# Tuning a nanobody against TrmB

The target is the sugar-specific transcriptional regulator TrmB from unclassified Halobacteriales.

Target sequence: MSLGNADLRSDRTRSPAAFLLDEPDACHAYAWLFRHGPATVATYVEAVGQNERQARFAVDRLHAHGLVHETGEGYETEPIHDVVEGVHVTPGVAAVMAVQLENYAVRKLVRRHGALALAQAVKCWPQIQAGTLRSRDVGAVLGIGQHDGVTATNALRAVEEYLAIDPAIEDLPRPEKPAARERGH

Starting nanobody, numbered sequentially like the target: DVQLVESGGGLVQPGGSLRLSCAASGDLFISSIMGWYRQAPGKQRELVATIDNNGKIEYADSVKGRFTISRDNAKNTVYLQMNSLRPEDTAVYYCNAVRRRLFLPPIDYWGQGTLVTVSS

This is the structural model for those sequences.
Amino acid sequence: MSLGNADLRSDRTRSPAAFLLDEPDACHAYAWLFRHGPATVATYVEAVGQNERQARFAVDRLHAHGLVHETGEGYETEPIHDVVEGVHVTPGVAAVMAVQLENYAVRKLVRRHGALALAQAVKCWPQIQAGTLRSRDVGAVLGIGQHDGVTATNALRAVEEYLAIDPAIEDLPRPEKPAARERGH
Amino acid sequence: DVQLVESGGGLVQPGGSLRLSCAASGDLFISSIMGWYRQAPGKQRELVATIDNNGKIEYADSVKGRFTISRDNAKNTVYLQMNSLRPEDTAVYYCNAVRRRLFLPPIDYWGQGTLVTVSS
Repeated sequence: MSLGNADLRSDRTRSPAAFLLDEPDACHAYAWLFRHGPATVATYVEAVGQNERQARFAVDRLHAHGLVHETGEGYETEPIHDVVEGVHVTPGVAAVMAVQLENYAVRKLVRRHGALALAQAVKCWPQIQAGTLRSRDVGAVLGIGQHDGVTATNALRAVEEYLAIDPAIEDLPRPEKPAARERGH
Repeated sequence: DVQLVESGGGLVQPGGSLRLSCAASGDLFISSIMGWYRQAPGKQRELVATIDNNGKIEYADSVKGRFTISRDNAKNTVYLQMNSLRPEDTAVYYCNAVRRRLFLPPIDYWGQGTLVTVSS
């Protein structure tokens, strides 16, 4: 822990992955730039109709965490694939975390089970697309109950175009089913 | 299609009170910032008040302390309680819903309006 009256915020910088898990606005900017960049903050604001000051703050924080860099054509993402407490954080995870900004049920899921529970849903996506995992069974796989499993599945579908361009998704470990035995079946 | 249905407008004397109501379809109500705007003759439509689905409220300065916005999620209805009405509050009052979209600009939905007249 640093001492004195210097900027204490800089001394407590989270890893880029941990930062994303806690920051849906940054996740939104990162996911958009990952798919559509390089781009300026102004182009991002225009495209999504967001408040310019909030958008610039989000991009500045991404830059401070090394998640984007400036080019002559605007900001370009740095690819991320990292592990936080056993959960893989990838560009597709950022897209899913951003769903909290417009979906109350997803925000409540994160309040109940934590950000990592939602982030882990991304590893279910290949099986959902293949038809080998149904939406009603996702909750058992993630240990969050059937209702929240459907909510997580809907969050994945809302950002499927962003999941489609995430090169890491096919290499994620396949989900396990820890909660099914605890329910007495 | 989305529908917003306002009610509660009318003629009232200065100092009086009115309560406006706006019923919205359930899908729109849950996902939107709800609000009231007003337009006096020959003037631009202006914000009166907004309330989001978490209960965060914003008022125009001209109505603070006199108007109260609230929402009833069970009835998918937003209200504007207007107290201490003044002649300058005379306007058509419009219900508004702003539907956020994740990676696209939000969409505004508008009701047909309800007339409020404040005169002696």

Every structure and binding effect described here was computed rather than measured.

## Round 1: L104E

L104E, in the binder's CDR3, left predicted binding as it was. The leucine had only grazed the target's A47 and V48, and the glutamate did the same. Trading a greasy side chain for a charged one would usually be costly in a buried site, so this position probably lay at the exposed rim of the interface. The starting design remained the baseline.

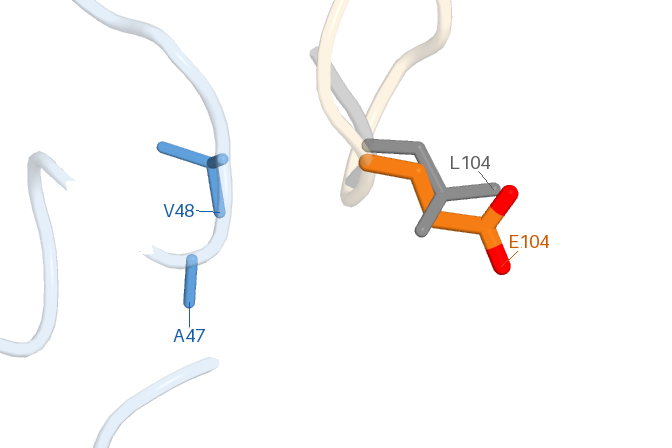
L104E beside the target's A47 and V48, with the old side chain gray, the new one orange and target residues blue. Here and below, any dashes link polar atoms that lie close in one sampled model; the description keeps to bonds found in a majority of the models.

## Round 2: P106T

The P106T variant's predicted grip on the target was looser than before. This CDR3 proline had made only glancing contact with the target's V48 and G49, yet with threonine the binder could not be placed reliably. Proline's ring restricts the backbone, so its value may have lain in shaping the loop. The swap was dropped.

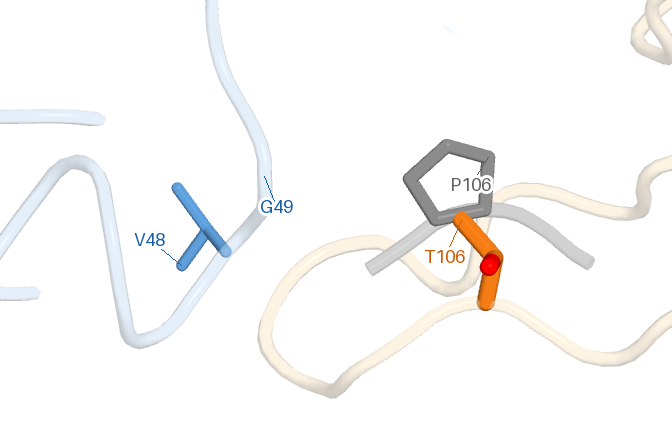
P106T with the target's V48 and G49.

## Round 3: N53D

The N53D variant looked like a better binder than the baseline in the predictions. The CDR2 asparagine had held no consistent contact, whereas aspartate, nearly the same shape but negatively charged, formed a salt bridge with the target's R107.

Other contacts appeared with it. The binder's N54 hydrogen-bonded to R107, its I30 packed against the target's Y104, and its S31 hydrogen-bonded to that tyrosine's backbone. A backbone hydrogen bond from the binder's L102 to the target's H28 was lost. The charge pair seems to have drawn CDR1 and CDR2 onto this helical patch, and N53D joined the baseline.

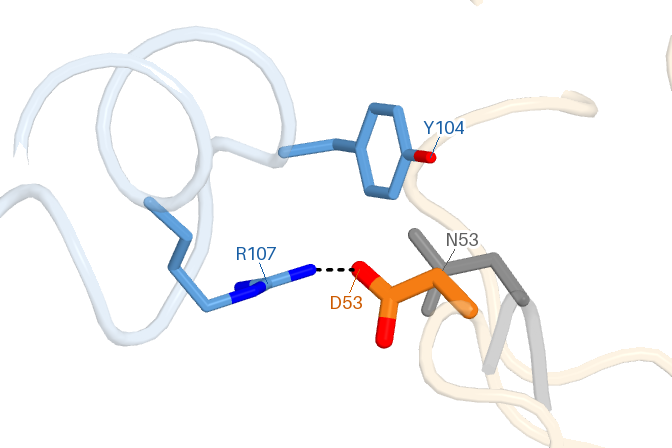
N53D with the target's Y104 and R107.

## Round 4: S31N and I33P

S31N and I33P, both in CDR1, together weakened predicted binding. Where serine had hydrogen-bonded to the backbone of the target's Y104, asparagine only brushed that residue. The binder's I30 also lost its packing there, and its N54 lost the bond to the target's R107, although its L102 gained a backbone hydrogen bond to the target's E102.

Position 33 had no stable contact in either form, but a proline there could have distorted the neighboring backbone. This round could not separate the two swaps, and neither was kept.

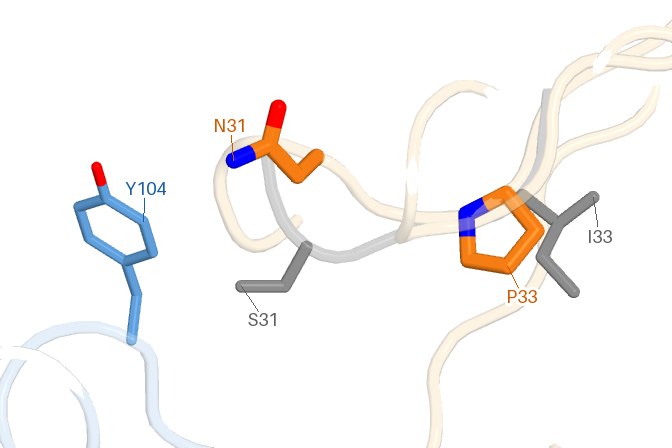
S31N and I33P with the target's Y104, the old binder laid onto the new pose.

## Round 5: N54P and L102S

With N54P and L102S, the modelled grip on the target loosened. In CDR2, proline could not replace asparagine's hydrogen bond to the target's R107 and merely skimmed R107 and Y104. In CDR3, leucine had rested against the target's A98, V99 and E102, while serine hydrogen-bonded to E102 and packed on A158.

The binder's F103 picked up the target's A95 and V159, apparently without making up the difference. The lost polar contact, the reduced hydrophobic bulk or both could have been responsible. The baseline stood.

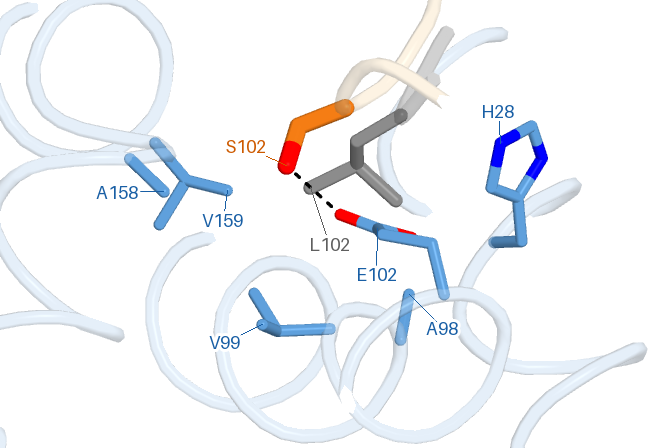
L102S with the target's H28, A98, V99, E102, A158 and V159.

## Round 6: P105H and P106F

The variant carrying P105H and P106F was predicted to be a far worse binder than the baseline. The binder's P105 had packed against the target's V48 and G49, with P106 lightly touching the same pair. After both CDR3 prolines gave way to larger aromatic side chains, no dependable pose emerged.

As in round 2, the loop may have lost its shape, and the added bulk may also have fitted poorly. The blame could not be divided between the swaps, and both prolines stayed.

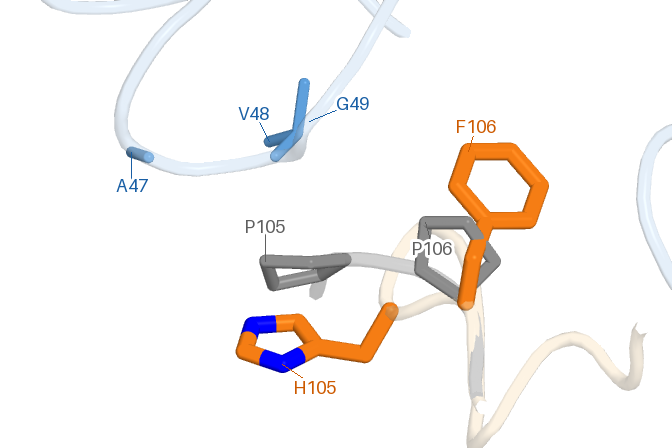
P105H and P106F with the target's A47, V48 and G49, the variant laid onto the earlier design's pose.

## Round 7: L28I

L28I, in the binder's CDR1, made no real difference to expected binding. Neither leucine nor its isomer kept any contact with the target, so little change was unsurprising. Elsewhere, the binder's R100 stopped packing on the target's E102, at no evident cost. The baseline kept its leucine.

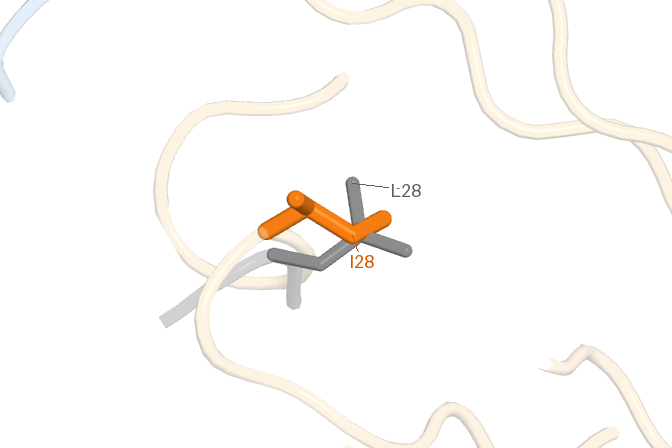
L28I, with no target residue close enough to be drawn.

## Round 8: R100I

The R100I variant's computed grip was much looser than before. This CDR3 arginine had packed against the target's E102 while lying near the target's R107, a like charge. Isoleucine removed that possible repulsion, but the binder no longer settled into a credible pose.

Round 7 had suggested that the packing itself was dispensable. Arginine's long reach, its positive charge near a glutamate or its influence on the loop may have mattered more. R100 was retained.

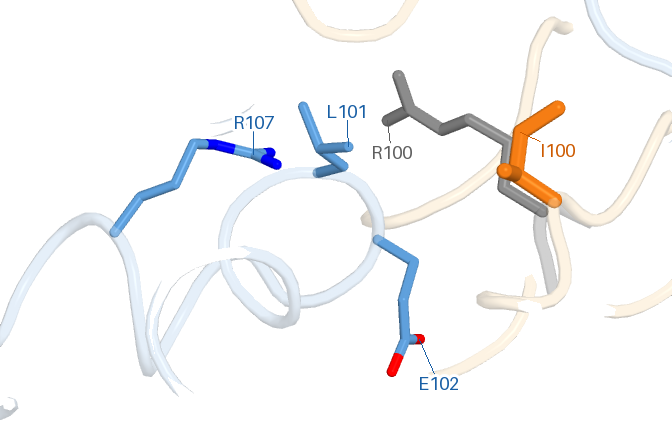
R100I with the target's L101, E102 and R107.

## Round 9: D53T

D53T yielded what looked, computationally, like a worse binder than the baseline. Uncharged threonine lost the salt bridge to the target's R107 and found no other lasting partner. The binder's I30 and S31 let go of the target's Y104, while its L102 regained the backbone hydrogen bond to the target's H28.

This largely reversed round 3, supporting the idea that the CDR2 charge pair also held CDR1 in place. The aspartate stayed.

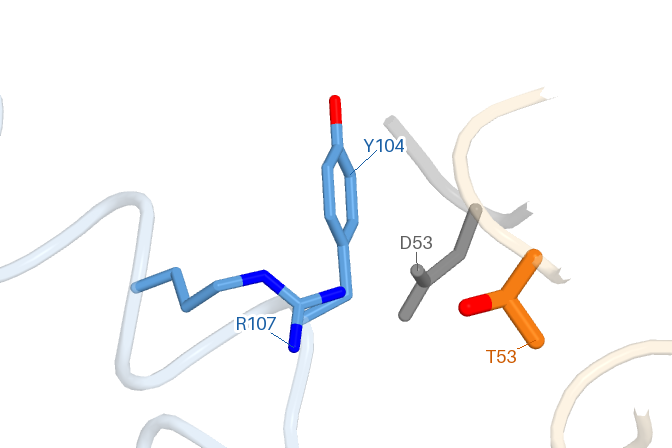
D53T with the target's Y104 and R107.

## Round 10: N54E and L104E

N54E in CDR2 and L104E in CDR3 together strengthened predicted binding. The binder's N54 had offered a hydrogen bond to the target's R107. The longer, charged glutamate formed salt bridges with both R107 and R111 and packed against the target's Y104. Arginines four residues apart lie on the same face of a helix, where one carboxylate can reach both.

The binder's position 104 still only grazed the target's A47 and V48. Since L104E alone had been neutral in round 1, N54E was the likelier source of the gain. Both swaps entered the baseline.

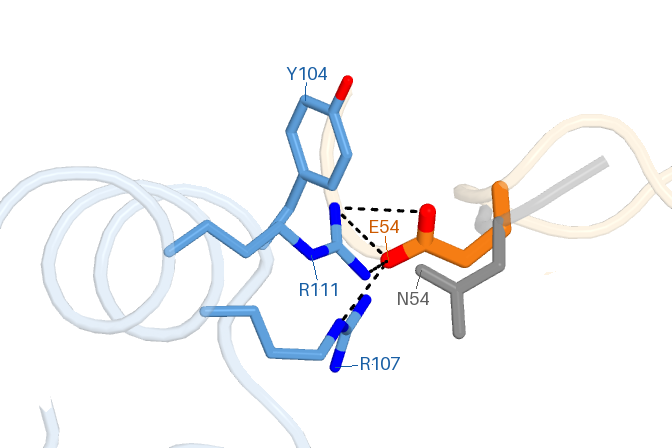
N54E with the target's Y104, R107 and R111.

## Round 11: D53Y

The D53Y variant's predicted hold on the target was far weaker than before. Tyrosine gave up the salt bridge to the target's R107 and made no consistent contact of its own. An aromatic ring can stack against arginine, but no such pairing appeared. Asparagine, threonine and tyrosine had now all fared worse than aspartate, pointing to negative charge as the useful feature. D53 remained.

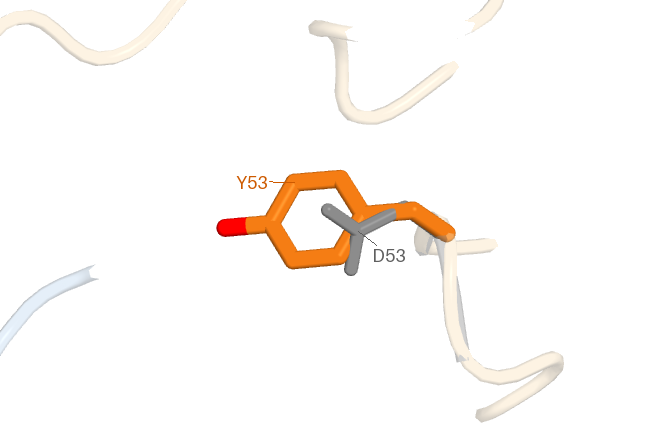
D53Y, with the old binder laid onto the new pose and no target residue close enough to be drawn.

## Round 12: L102W

The L102W variant came out of the modelling as a much poorer binder than the baseline. The CDR3 leucine had nestled among the target's H28, A98, V99 and E102, all on helices. With tryptophan, no trustworthy pose was found. Its rigid double ring was probably too large for the space, and the swap was discarded.

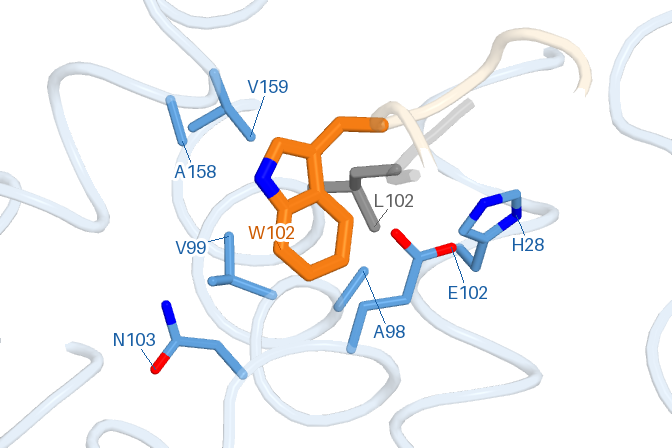
L102W with the target's H28, A98, V99, E102, N103, A158 and V159.

## Round 13: E104R

E104R, back at the edge of CDR3, left computed binding about the same. Arginine brushed the target's A47 and V48 just as glutamate had. Hydrophobic, negative and positive side chains had all proved interchangeable here, as would be expected of a position facing mostly solvent. The baseline kept E104.

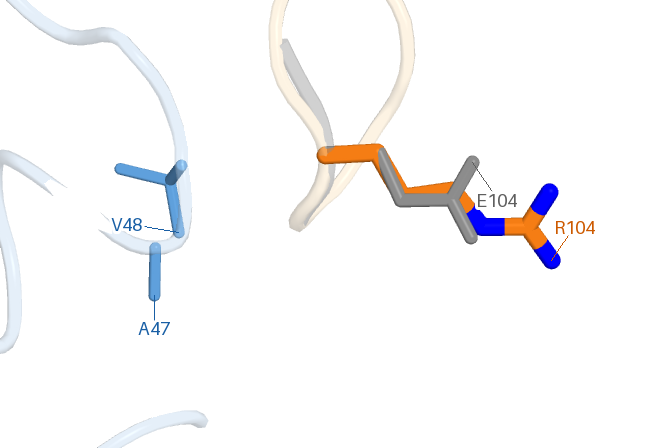
E104R with the target's A47 and V48.

## Round 14: L102V and F103Y

With L102V and F103Y in CDR3, the expected grip was far looser than before. Valine kept leucine's packing on the target's A98, V99 and E102, added V159, and exchanged packing on H28 for a backbone hydrogen bond. Phenylalanine had lain against the target's H28, A31, W32 and Y162. Tyrosine lost A31, gained V159 and hydrogen-bonded to the backbone of H28.

These contacts did not explain so large a drop. A shorter side chain at 102 or a hydroxyl in the mostly nonpolar site around 103 might have spoiled the fit, but neither swap was tested alone. Both were set aside.

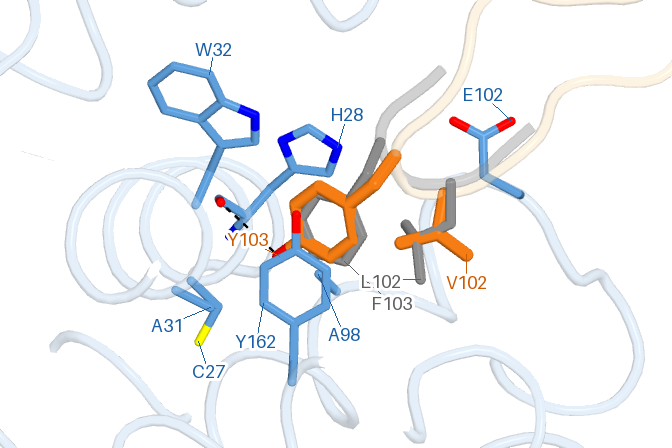
F103Y and L102V with the target's C27, H28, A31, W32, A98, E102 and Y162.

## Round 15: S31N

The S31N variant was predicted to be a better binder than the baseline. Both serine and asparagine at this CDR1 position hydrogen-bonded to the backbone of the target's Y104, so the contacts offered no clear reason. The longer amide may have made the bond with better geometry.

The result cast suspicion on I33P for the loss in round 4, although the baseline had also changed since then. S31N was carried forward.

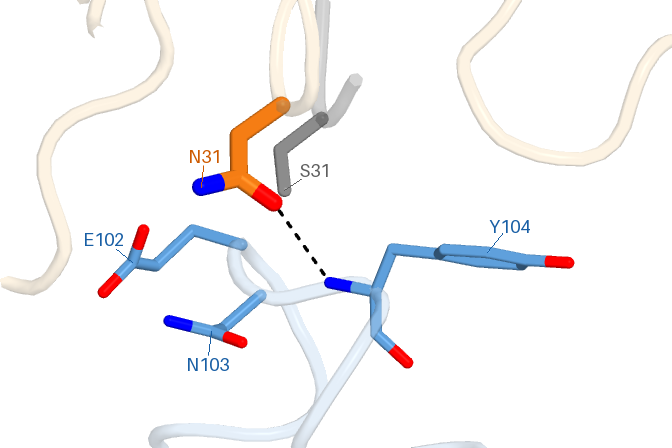
S31N with the target's E102, N103 and Y104.

## The final design

The best design overall carried S31N, N53D, N54E and L104E. It was predicted to bind far better than the starting nanobody, though confidence in its modelled interface was only moderate.

Final sequence: DVQLVESGGGLVQPGGSLRLSCAASGDLFINSIMGWYRQAPGKQRELVATIDDEGKIEYADSVKGRFTISRDNAKNTVYLQMNSLRPEDTAVYYCNAVRRRLFEPPIDYWGQGTLVTVSS

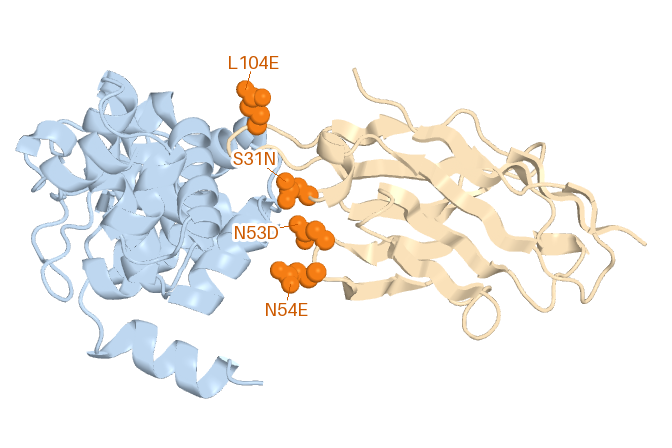
The final complex, with the target pale blue, the binder pale orange and side chains that differ from the start as orange spheres.

## What the predictions favored against TrmB

The predictions favored acidic CDR2 side chains facing the target's basic helix: aspartate at binder position 53 for R107, and glutamate at 54 for R107 and R111. Next to them, asparagine at binder position 31 hydrogen-bonded to the backbone of the target's Y104.

In CDR3, they favored the original hydrophobic pair, with the binder's L102 against the target's H28, A98, V99 and E102, and its F103 against H28, A31, W32 and Y162. They also favored keeping the binder's R100, which ended up hydrogen-bonded to the backbone of the target's L101, and the prolines at 105 and 106, the first packing on the target's A47, V48 and G49. Binder position 104 tolerated either charge, and 28 accepted a conservative swap.

The changes to avoid, on these predictions, were removing the charge at binder position 53, putting a bulky ring at 102, and replacing R100 or P106. New prolines at 33 or 54, smaller side chains at 102, tyrosine at 103 and histidine at 105 were also suspect, but each appeared only alongside another swap.